# Stepwise mutation of an antibody Fv against a Rieske protein

The target is a Rieske (2Fe-2S) protein from Gemmatimonadaceae.

Target sequence: MHRATRRADGTAKYPIPAVDGATIDADNEVILVRTGGKVMAFALSCPHQRAMLKIKGGDTAFLCPKHKSEYRIDGEYIRGRATRSMDRRAITKDGRELVVDVDSVIQSDEDAAGWAAASVSV

Starting Fv, numbered sequentially along each chain (H: heavy, L: light; target residues have no prefix): VH: EVQLVESGGGLVQPGGSLRLSCAASGFTISYDTMHWVRQAPGKGLEWVASIDLYEDDTSYADSVKGRFTISADTSKNTAYLQMNSLRAEDTAVYYCAREETYSSSGKRAKEIGLDYWGQGTLVTVSS VL: DIQMTQSPSSLSASVGDRVTITCRASQSVYRRLAWYQQKPGKAPKLLIYSIYKLESGVPSRFSGSRSGTDFTLTISSLQPEDFATYYCQQLLSYPLTFGQGTKVEIK

Backbone model:
């Protein structure tokens, strides 16, 4: 579990994950995912309801416990009531650190291009 | 300008019914959650019911389940609270309030509280 | 159900004082915590949402903070117009419970 302090400008800094997988910063409601040579940040809440997403065992997928919506580790929608992918948060790379705007929400059904671009190469 | 206007309050005998209305202007309620919150005289705020119009979900406080029904008519941009089997302890000012669920820009987290409130309508349940 | 325990129930302070009001959640509410101000005879007004964020038009003397499940509303320099009752609310899960309220009286 990664923890970061929310800064006055609404950002939090995280170390670049050393290995592929998902980690949750519950305090900032951030899921940080490394996969496919990229890092993405997601909102912890399910897109469809105020429920908080869970990581399925082995960092294989995400599950909404309320309505059982499922998502790939890269946040892409698989099935369920949500009918859109996990909301991404804006992320940039600042040297050896990741900077996440923990107040941002990028929705796949409103801004598909921005959603797809909200990642950093590592 | 966002406005919420409640109506339908009044004096009613125990066991009676009232229907409250919350007419919204300055926004379209279809993407929001609408709430009813009540305040008994001299007391604090008590959440009563919510309707999430985007997901079509309703929720109720235990004290009103089975007696109250929240609904909405999006063509009239109005939320409703049907109150049946009224009791003395339901005496309160009833507020409707908005929780913005999604912005049209899609960039804002839906973590906002109840950002707009009506001025309330008084329901008095007394013999 | 998540209980929100607010303290103190009332306080008196002078103009210019720093005032703090505490709200304790019975379990984690993540960032789903809001503060409201209510003046006599008026509807509540949203002050702070997501623990920290000031609603538009709210003076910067208001701020919010968190330590674990304890949430604090701070008024850095109390003004005469801040005479009101303040409520916290959790918005994580139904029922969307409020704290009991804190009445702030100006000496």
């Amino acid at each position: 579990m990664h923890r970061a302090t929310r800064r006055a400008d609404g950002t939090a800094k995280y170390p670049i994950p050393a290995v592929d997988g998902a980690t949750i910063d519950a305090d900032n409601e951030v899921i940080l995912v490394r996969t496919g040579g990229k890092v993405m940040a997601f909102a912890l809440s399910c897109p469809h309801q105020r429920a908080m997403l869970k990581i399925k065992g082995g960092d294989t997928a995400f599950l909404c416990p309320k309505h059982k919506s499922e998502y790939r580790i890269d946040g892409e929608y698989i099935r369920g009531r949500a009918t859109r992918s996990m909301d991404r948060r804006a992320i940039t790379k600042d040297g050896r650190e990741l900077v996440v705007d923990v107040d941002s929400v990028i929705q796949s059904d409103e801004d598909a291009a921005g959603w797809a671009a909200a990642s950093v190469s590592v | 300008e966002v406005q919420l206007v409640e109506s339908g309050g009044g004096l009613v005998q125990p066991g009676g019914s009232l229907r409250l209305s919350c007419a919204a202007s300055g926004f379209t309620i279809s993407y929001d959650t609408m709430h009813w919150v009540r305040q008994a005289p001299g007391k604090g705020l008590e959440w009563v019911a919510s309707i999430d119009l985007y997901e079509d979900d309703t929720s109720y406080a235990d004290s009103v389940k089975g007696r109250f029904t929240i609904s909405a008519d999006t063509s009239k941009n109005t939320a409703y609270l049907q109150m049946n089997s009224l009791r003395a302890e339901d005496t309160a000012v009833y507020y409707c309030a908005r929780e913005e669920t999604y912005s049209s820009s899609g960039k804002r987290a839906k973590e906002i509280g109840l950002d707009y409130w009506g001025q309330g309508t008084l329901v008095t349940v007394s013999s | 159900d998540i209980q929100m325990t607010q303290s103190p129930s009332s306080l008196s302070a002078s103009v210019g004082d720093r005032v703090t009001i505490t709200c304790r959640a019975s379990q984690s509410v993540y960032r789903r915590l809001a503060w409201y101000q209510q003046k006599p005879g008026k509807a509540p007004k949203l002050l702070i949402y997501s623990i920290y964020k000031l609603e538009s038009g709210v003076p910067s003397r208001f701020s919010g903070s968190r330590s674990g499940t304890d949430f604090t509303l701070t008024i850095s320099s109390l003004q005469p117009e801040d005479f009101a009752t303040y409520y916290c609310q959790q918005l994580l899960s139904y029922p969307l419970t409020f704290g009991q309220g804190t009445k702030v009286e100006i000496k």

The structures and the effects of every mutation are computational predictions, not measurements.

## Step 1: H:G106I, L:K53F and L:L92Y

H:G106 in CDR-H3 grazes Q107 and E110, L:K53 in CDR-L2 forms a salt bridge with D103, and L:L92 in CDR-L3 brushes R50 and M52. In this variant, the predicted bond with the target is far weaker than in the starting design.

No reliable pose emerges. Added bulk or the lost charge could be responsible, and the starting design remains the current lead.

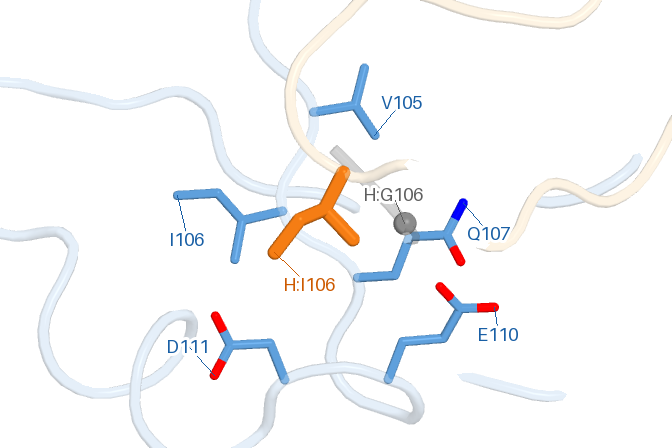
H:G106I near V105, Q107 and E110, with the old side chain in gray, the new one in orange and target residues in blue. Throughout, dashed lines are the polar contacts of just the one model drawn; the text goes by what most predictions agree on, which may be fewer bonds.

## Step 2: H:E55D, H:G106S and H:A109P

H:E55 in CDR-H2 hydrogen-bonds to H48 and, through backbone, to R81. H:G106 is at the fringe, and H:A109 has no steady partner. With these mutations, predicted binding comes out stronger than for the current lead.

The shorter H:D55 hydrogen-bonds to H67 instead, while H:S106 and H:P109 lightly touch V105. Serine and proline may stiffen CDR-H3 usefully, though their share cannot be separated from the aspartate's. All three carry forward.

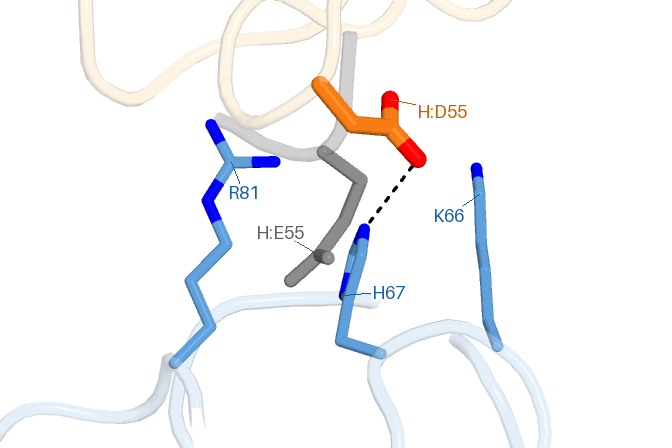
H:E55D with K66, H67 and R81, the old binder overlaid on the new pose.

## Step 3: H:R108K and L:K53F

H:R108 makes only glancing contact with V105, and L:K53 still pairs with D103. As for this pair, the binder ends up binding better in the prediction.

H:K108 skims D103 and V105, and L:F53 packs against D103 without the salt bridge. Elsewhere, H:D52 meets K66, H:T101 meets Q49 and L:S28 hydrogen-bonds to D27, so the gain may reflect better overall seating. Both mutations are kept, which suggests that L:K53F alone did not sink step 1.

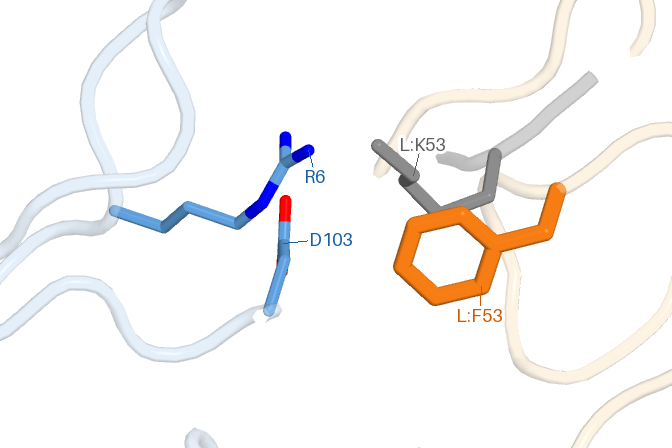
L:K53F beside R6 and D103.

## Step 4: H:K107T and L:R31N

H:K107 has no lasting contact. L:R31 in CDR-L1 lies along D27, N28 and E29, hydrogen-bonds to the N28 and V102 backbone, and forms a salt bridge with D103. In this variant, the modelled bond with the target is much weaker than in the current lead.

The binder cannot be placed with confidence. Asparagine lacks arginine's reach and charge, making L:R31N the likelier cause. Neither mutation is kept.

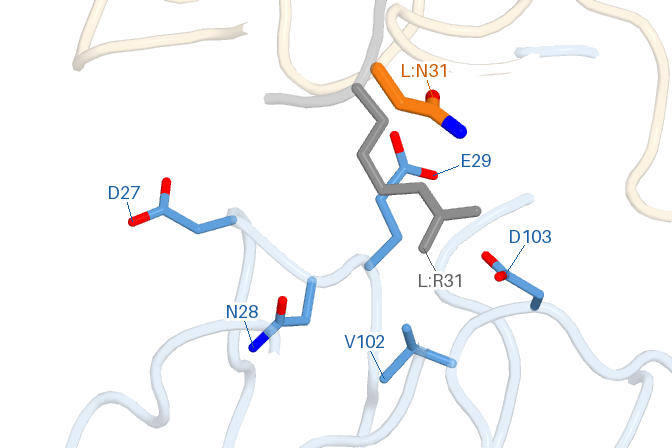
L:R31N among D27, N28, E29, V102 and D103.

## Step 5: L:F53Y and L:L92V

L:F53 rests on D103, and L:L92 on M52. With these mutations, computed binding comes out far weaker than for the current lead.

The pose is uncertain, and the lead stands. Valine may be too short to reach M52, or the added hydroxyl may fit poorly. Position L:92 also changed in step 1, hinting that leucine's shape matters.

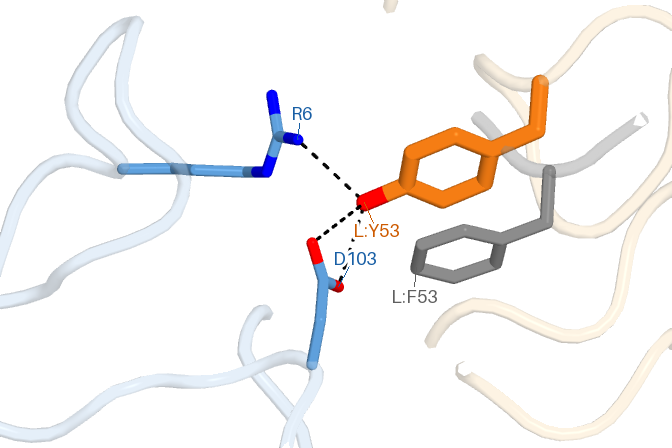
L:F53Y beside R6 and D103.

## Step 6: H:E99L, H:T101S and L:Y52N

H:E99 in CDR-H3 forms a salt bridge with R50, H:T101 lies against Q49, and L:Y52 against R6. As for this set, the binder is predicted to end up binding much worse.

No dependable complex results, and the set is dropped. Leucine cannot balance the charge of R50, and the other two mutations shrink packing surfaces, so each could contribute.

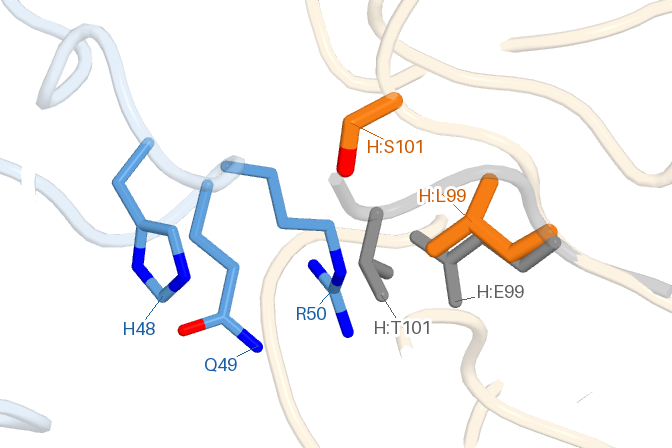
H:T101S and H:E99L near H48, Q49 and R50, the variant overlaid on the earlier pose.

## Step 7: H:Y102G and H:S104R

In CDR-H3, H:Y102 packs against H48 and H:S104 makes a backbone hydrogen bond to R84. In this variant, the predicted bond with the target is stronger than in the current lead.

H:G102 only grazes H48, and H:R104 finds no steady partner. L:Y30 gains packing on L44, but H:D55 loses its packing on H67 and H:K110 nears the like-charged R84. These contacts do not explain the gain; perhaps glycine lets the loop relax. Both mutations carry forward.

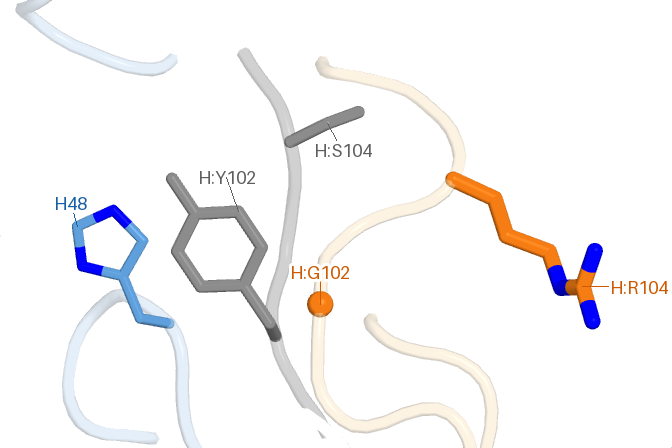
H:Y102G and H:S104R with H48, the old binder overlaid on the new pose.

## Step 8: H:I112F and L:S93E

H:I112 in CDR-H3 just reaches R50, while L:S93 in CDR-L3 has no consistent contact. With these mutations, modelled binding comes out weaker than for the current lead.

H:F112 and H:T101 now pack on R50, and H:P109 on V105, while L:E93 stays unengaged. However, the hydrogen bonds from H:Y54 to the R81 backbone and from L:S28 to D27 disappear. The larger ring may shift the binder at their expense. The lead is unchanged.

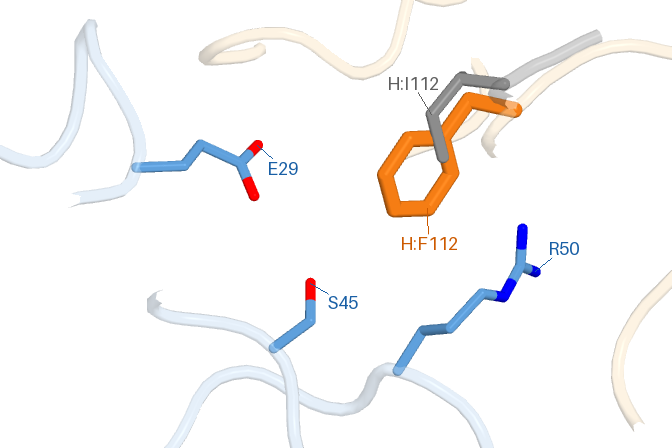
H:I112F near E29, S45 and R50.

## Step 9: H:D55S and L:R31S

In the current lead, H:D55 forms a salt bridge with K66, and L:R31 spans N28, E29, V102 and D103. As for this pair, the binder ends up binding far worse in the model.

The prediction settles on no trustworthy pose. Each serine removes a charged partner for the target, and either loss might suffice. Both are discarded.

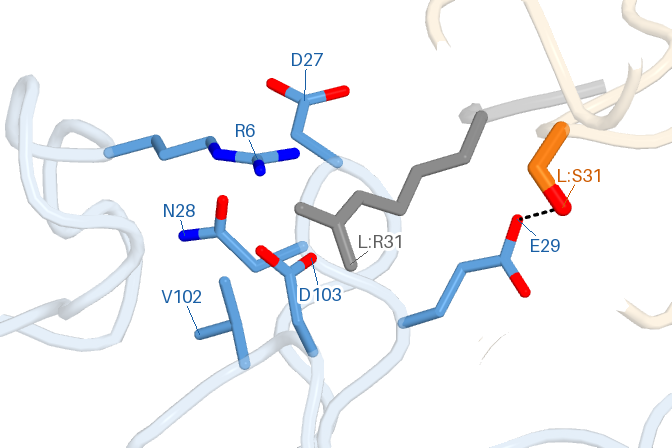
L:R31S with R6, N28, E29, V102 and D103.

## Step 10: H:S103A and H:S106I

H:S103 hydrogen-bonds to Q107, and H:S106 pairs backbone to backbone with V105. In this variant, the computed bond with the target is weaker than in the current lead.

H:A103 now makes a main-chain bond with H48, and H:I106 makes backbone bonds to R84 and Q107. H:K110 moves against Q49 and R50, and H:Y54 loses its bond to R81. CDR-H3 appears to rearrange into a less favorable fit, so the serines stay. Isoleucine at H:106 does permit a pose here, pointing tentatively to L:L92Y in step 1.

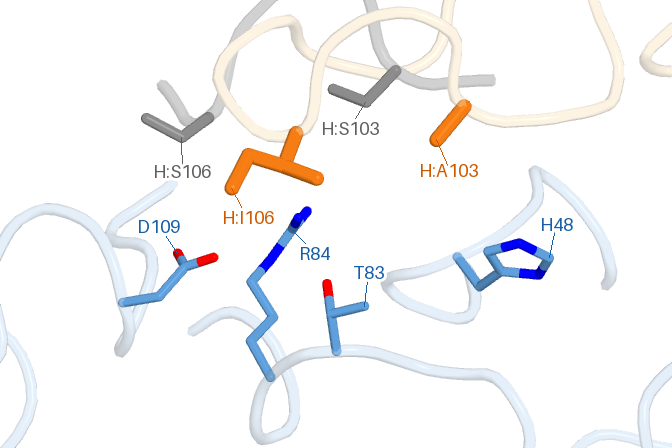
H:S106I and H:S103A with H48, T83, R84 and D109, the old binder overlaid on the new pose.

## Step 11: H:D55S and L:Y30E

H:D55 pairs with K66, while L:Y30 in CDR-L1 nestles among A26, E29, L44 and M52. With these mutations, predicted binding comes out much weaker than for the current lead.

No convincing pose is found, and the lead holds. Glutamate would put a negative charge on a largely nonpolar patch beside E29. Still, H:D55S is shared with step 9 and could account for both results.

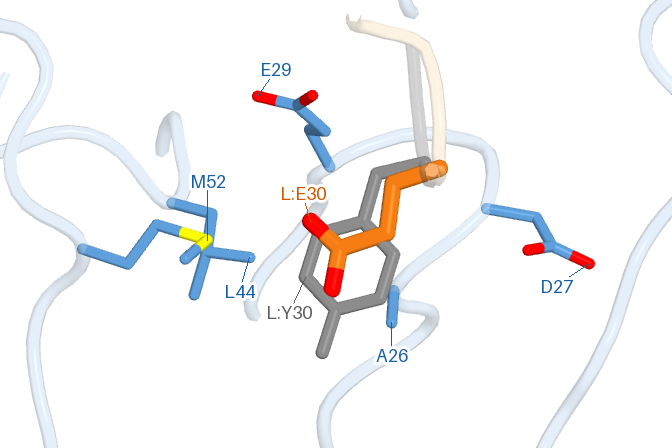
L:Y30E with A26, E29, L44 and M52, the variant overlaid on the earlier pose.

## Step 12: H:Y54L, H:S103T and L:R31G

H:Y54 in CDR-H2 packs against Q49, H67 and R81 and hydrogen-bonds to the R81 backbone. H:S103 bonds to Q107, and L:R31 bridges to D103. As for this set, the binder is expected to end up binding far worse.

Its placement is unresolved, and nothing is kept. Leucine lacks tyrosine's ring and hydroxyl, and glycine removes the arginine side chain entirely. Asparagine, serine and glycine at L:31 all accompany large predicted losses, though always alongside other mutations.

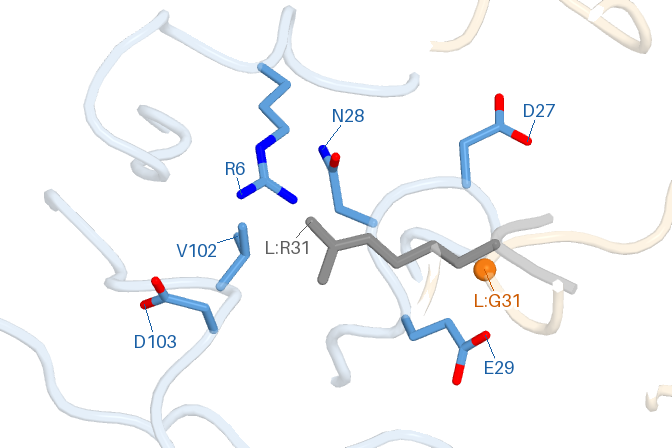
L:R31G with R6, N28, E29, V102 and D103.

## Step 13: H:D52F, H:D57S and L:Y52R

H:D52 and H:D57 in CDR-H2 form salt bridges with K66, and L:Y52 leans on R6. In this variant, the modelled bond with the target is far weaker than in the current lead.

The model offers no firm pose. Stripping negative charge from around K66 and setting an arginine against R6 are both plausible penalties. The lead is retained.

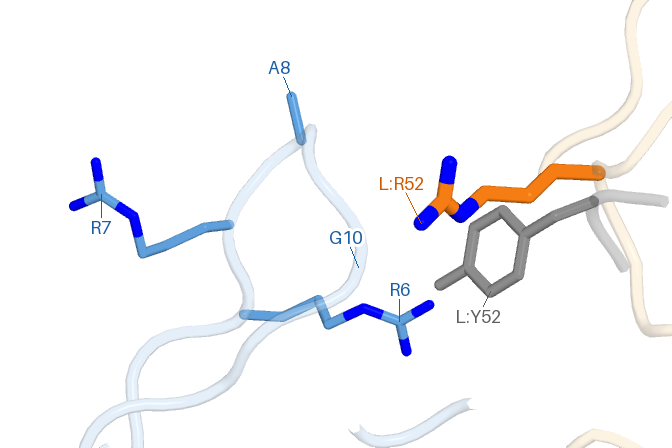
L:Y52R near R6, R7 and A8.

## Step 14: H:T101Y and L:R32D

H:T101 brushes H48 and Q49. L:R32 in CDR-L1 forms a salt bridge with E29, hydrogen-bonds to S45 and the R50 backbone, and packs on M52. With these mutations, computed binding comes out much weaker than for the current lead.

The docking is unreliable, and both mutations are dropped. Aspartate would likely repel E29 and fall short of arginine's other partners, and the tyrosine might add crowding.

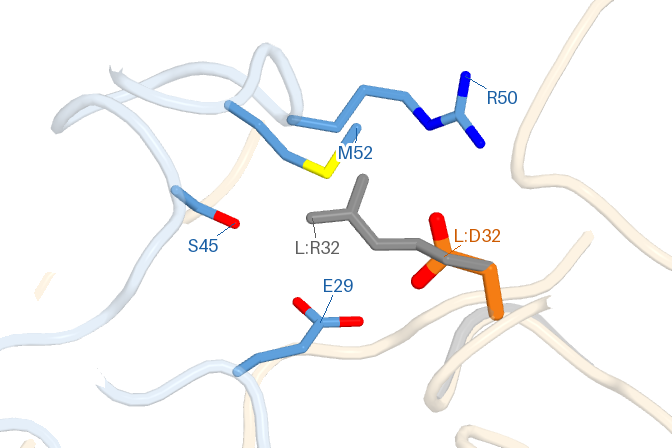
L:R32D with E29, S45, R50 and M52, the variant overlaid on the earlier pose.

## The resulting design

The best design comes from step 7 and carries H:E55D, H:Y102G, H:S104R, H:G106S, H:R108K, H:A109P and L:K53F. It has a confidently modelled interface and is predicted to bind far better than the start.

Final sequence: VH: EVQLVESGGGLVQPGGSLRLSCAASGFTISYDTMHWVRQAPGKGLEWVASIDLYDDDTSYADSVKGRFTISADTSKNTAYLQMNSLRAEDTAVYYCAREETGSRSSKKPKEIGLDYWGQGTLVTVSS VL: DIQMTQSPSSLSASVGDRVTITCRASQSVYRRLAWYQQKPGKAPKLLIYSIYFLESGVPSRFSGSRSGTDFTLTISSLQPEDFATYYCQQLLSYPLTFGQGTKVEIK

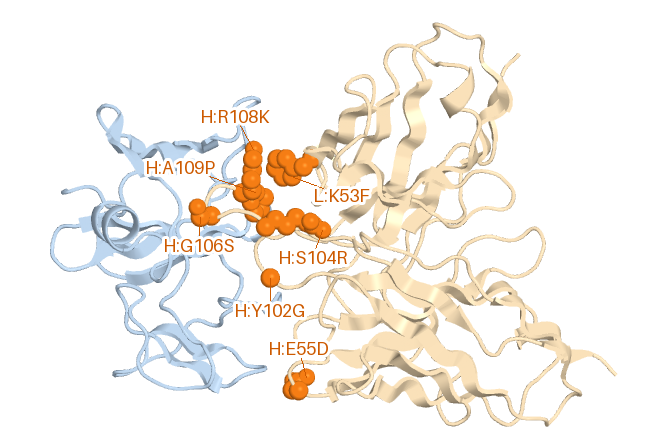
The final complex, with the target in pale blue, the binder in pale orange and the mutated side chains as orange spheres.

## What this target wants

Because every step combines mutations, the preferences at single positions are inferences.

In the light chain, the predictions favor long, positive side chains facing the acidic patch: L:R31 toward D103, L:R32 toward E29, and the framework L:R66 against D27, where L:S28 also hydrogen-bonds. They favor aromatic or nonpolar packing nearby, with L:Y30 over L44 and M52, L:L92 on M52 and L:Y52 on R6. Position L:53 can trade its charge for phenylalanine.

In the heavy chain, they favor acids facing the target's basic residues: H:D52, H:D55 and H:D57 around K66, and H:E99 at R50. H:Y54 supplies a ring against Q49, H67 and R81, and a hydrogen bond that is lost in both weaker variants that keep a pose. Further along CDR-H3, serines at H:103 and H:106 suit Q107 and V105, and H:P109 sits against D103.

The models argue against shortening the CDR-L1 arginines, neutralizing the acids at K66 and R50, or placing like charges against E29 and R6. Extra bulk at H:106, H:112 or L:92 also accompanies predicted losses. The most promising room for change lies in CDR-H3, at positions that touch the target only lightly.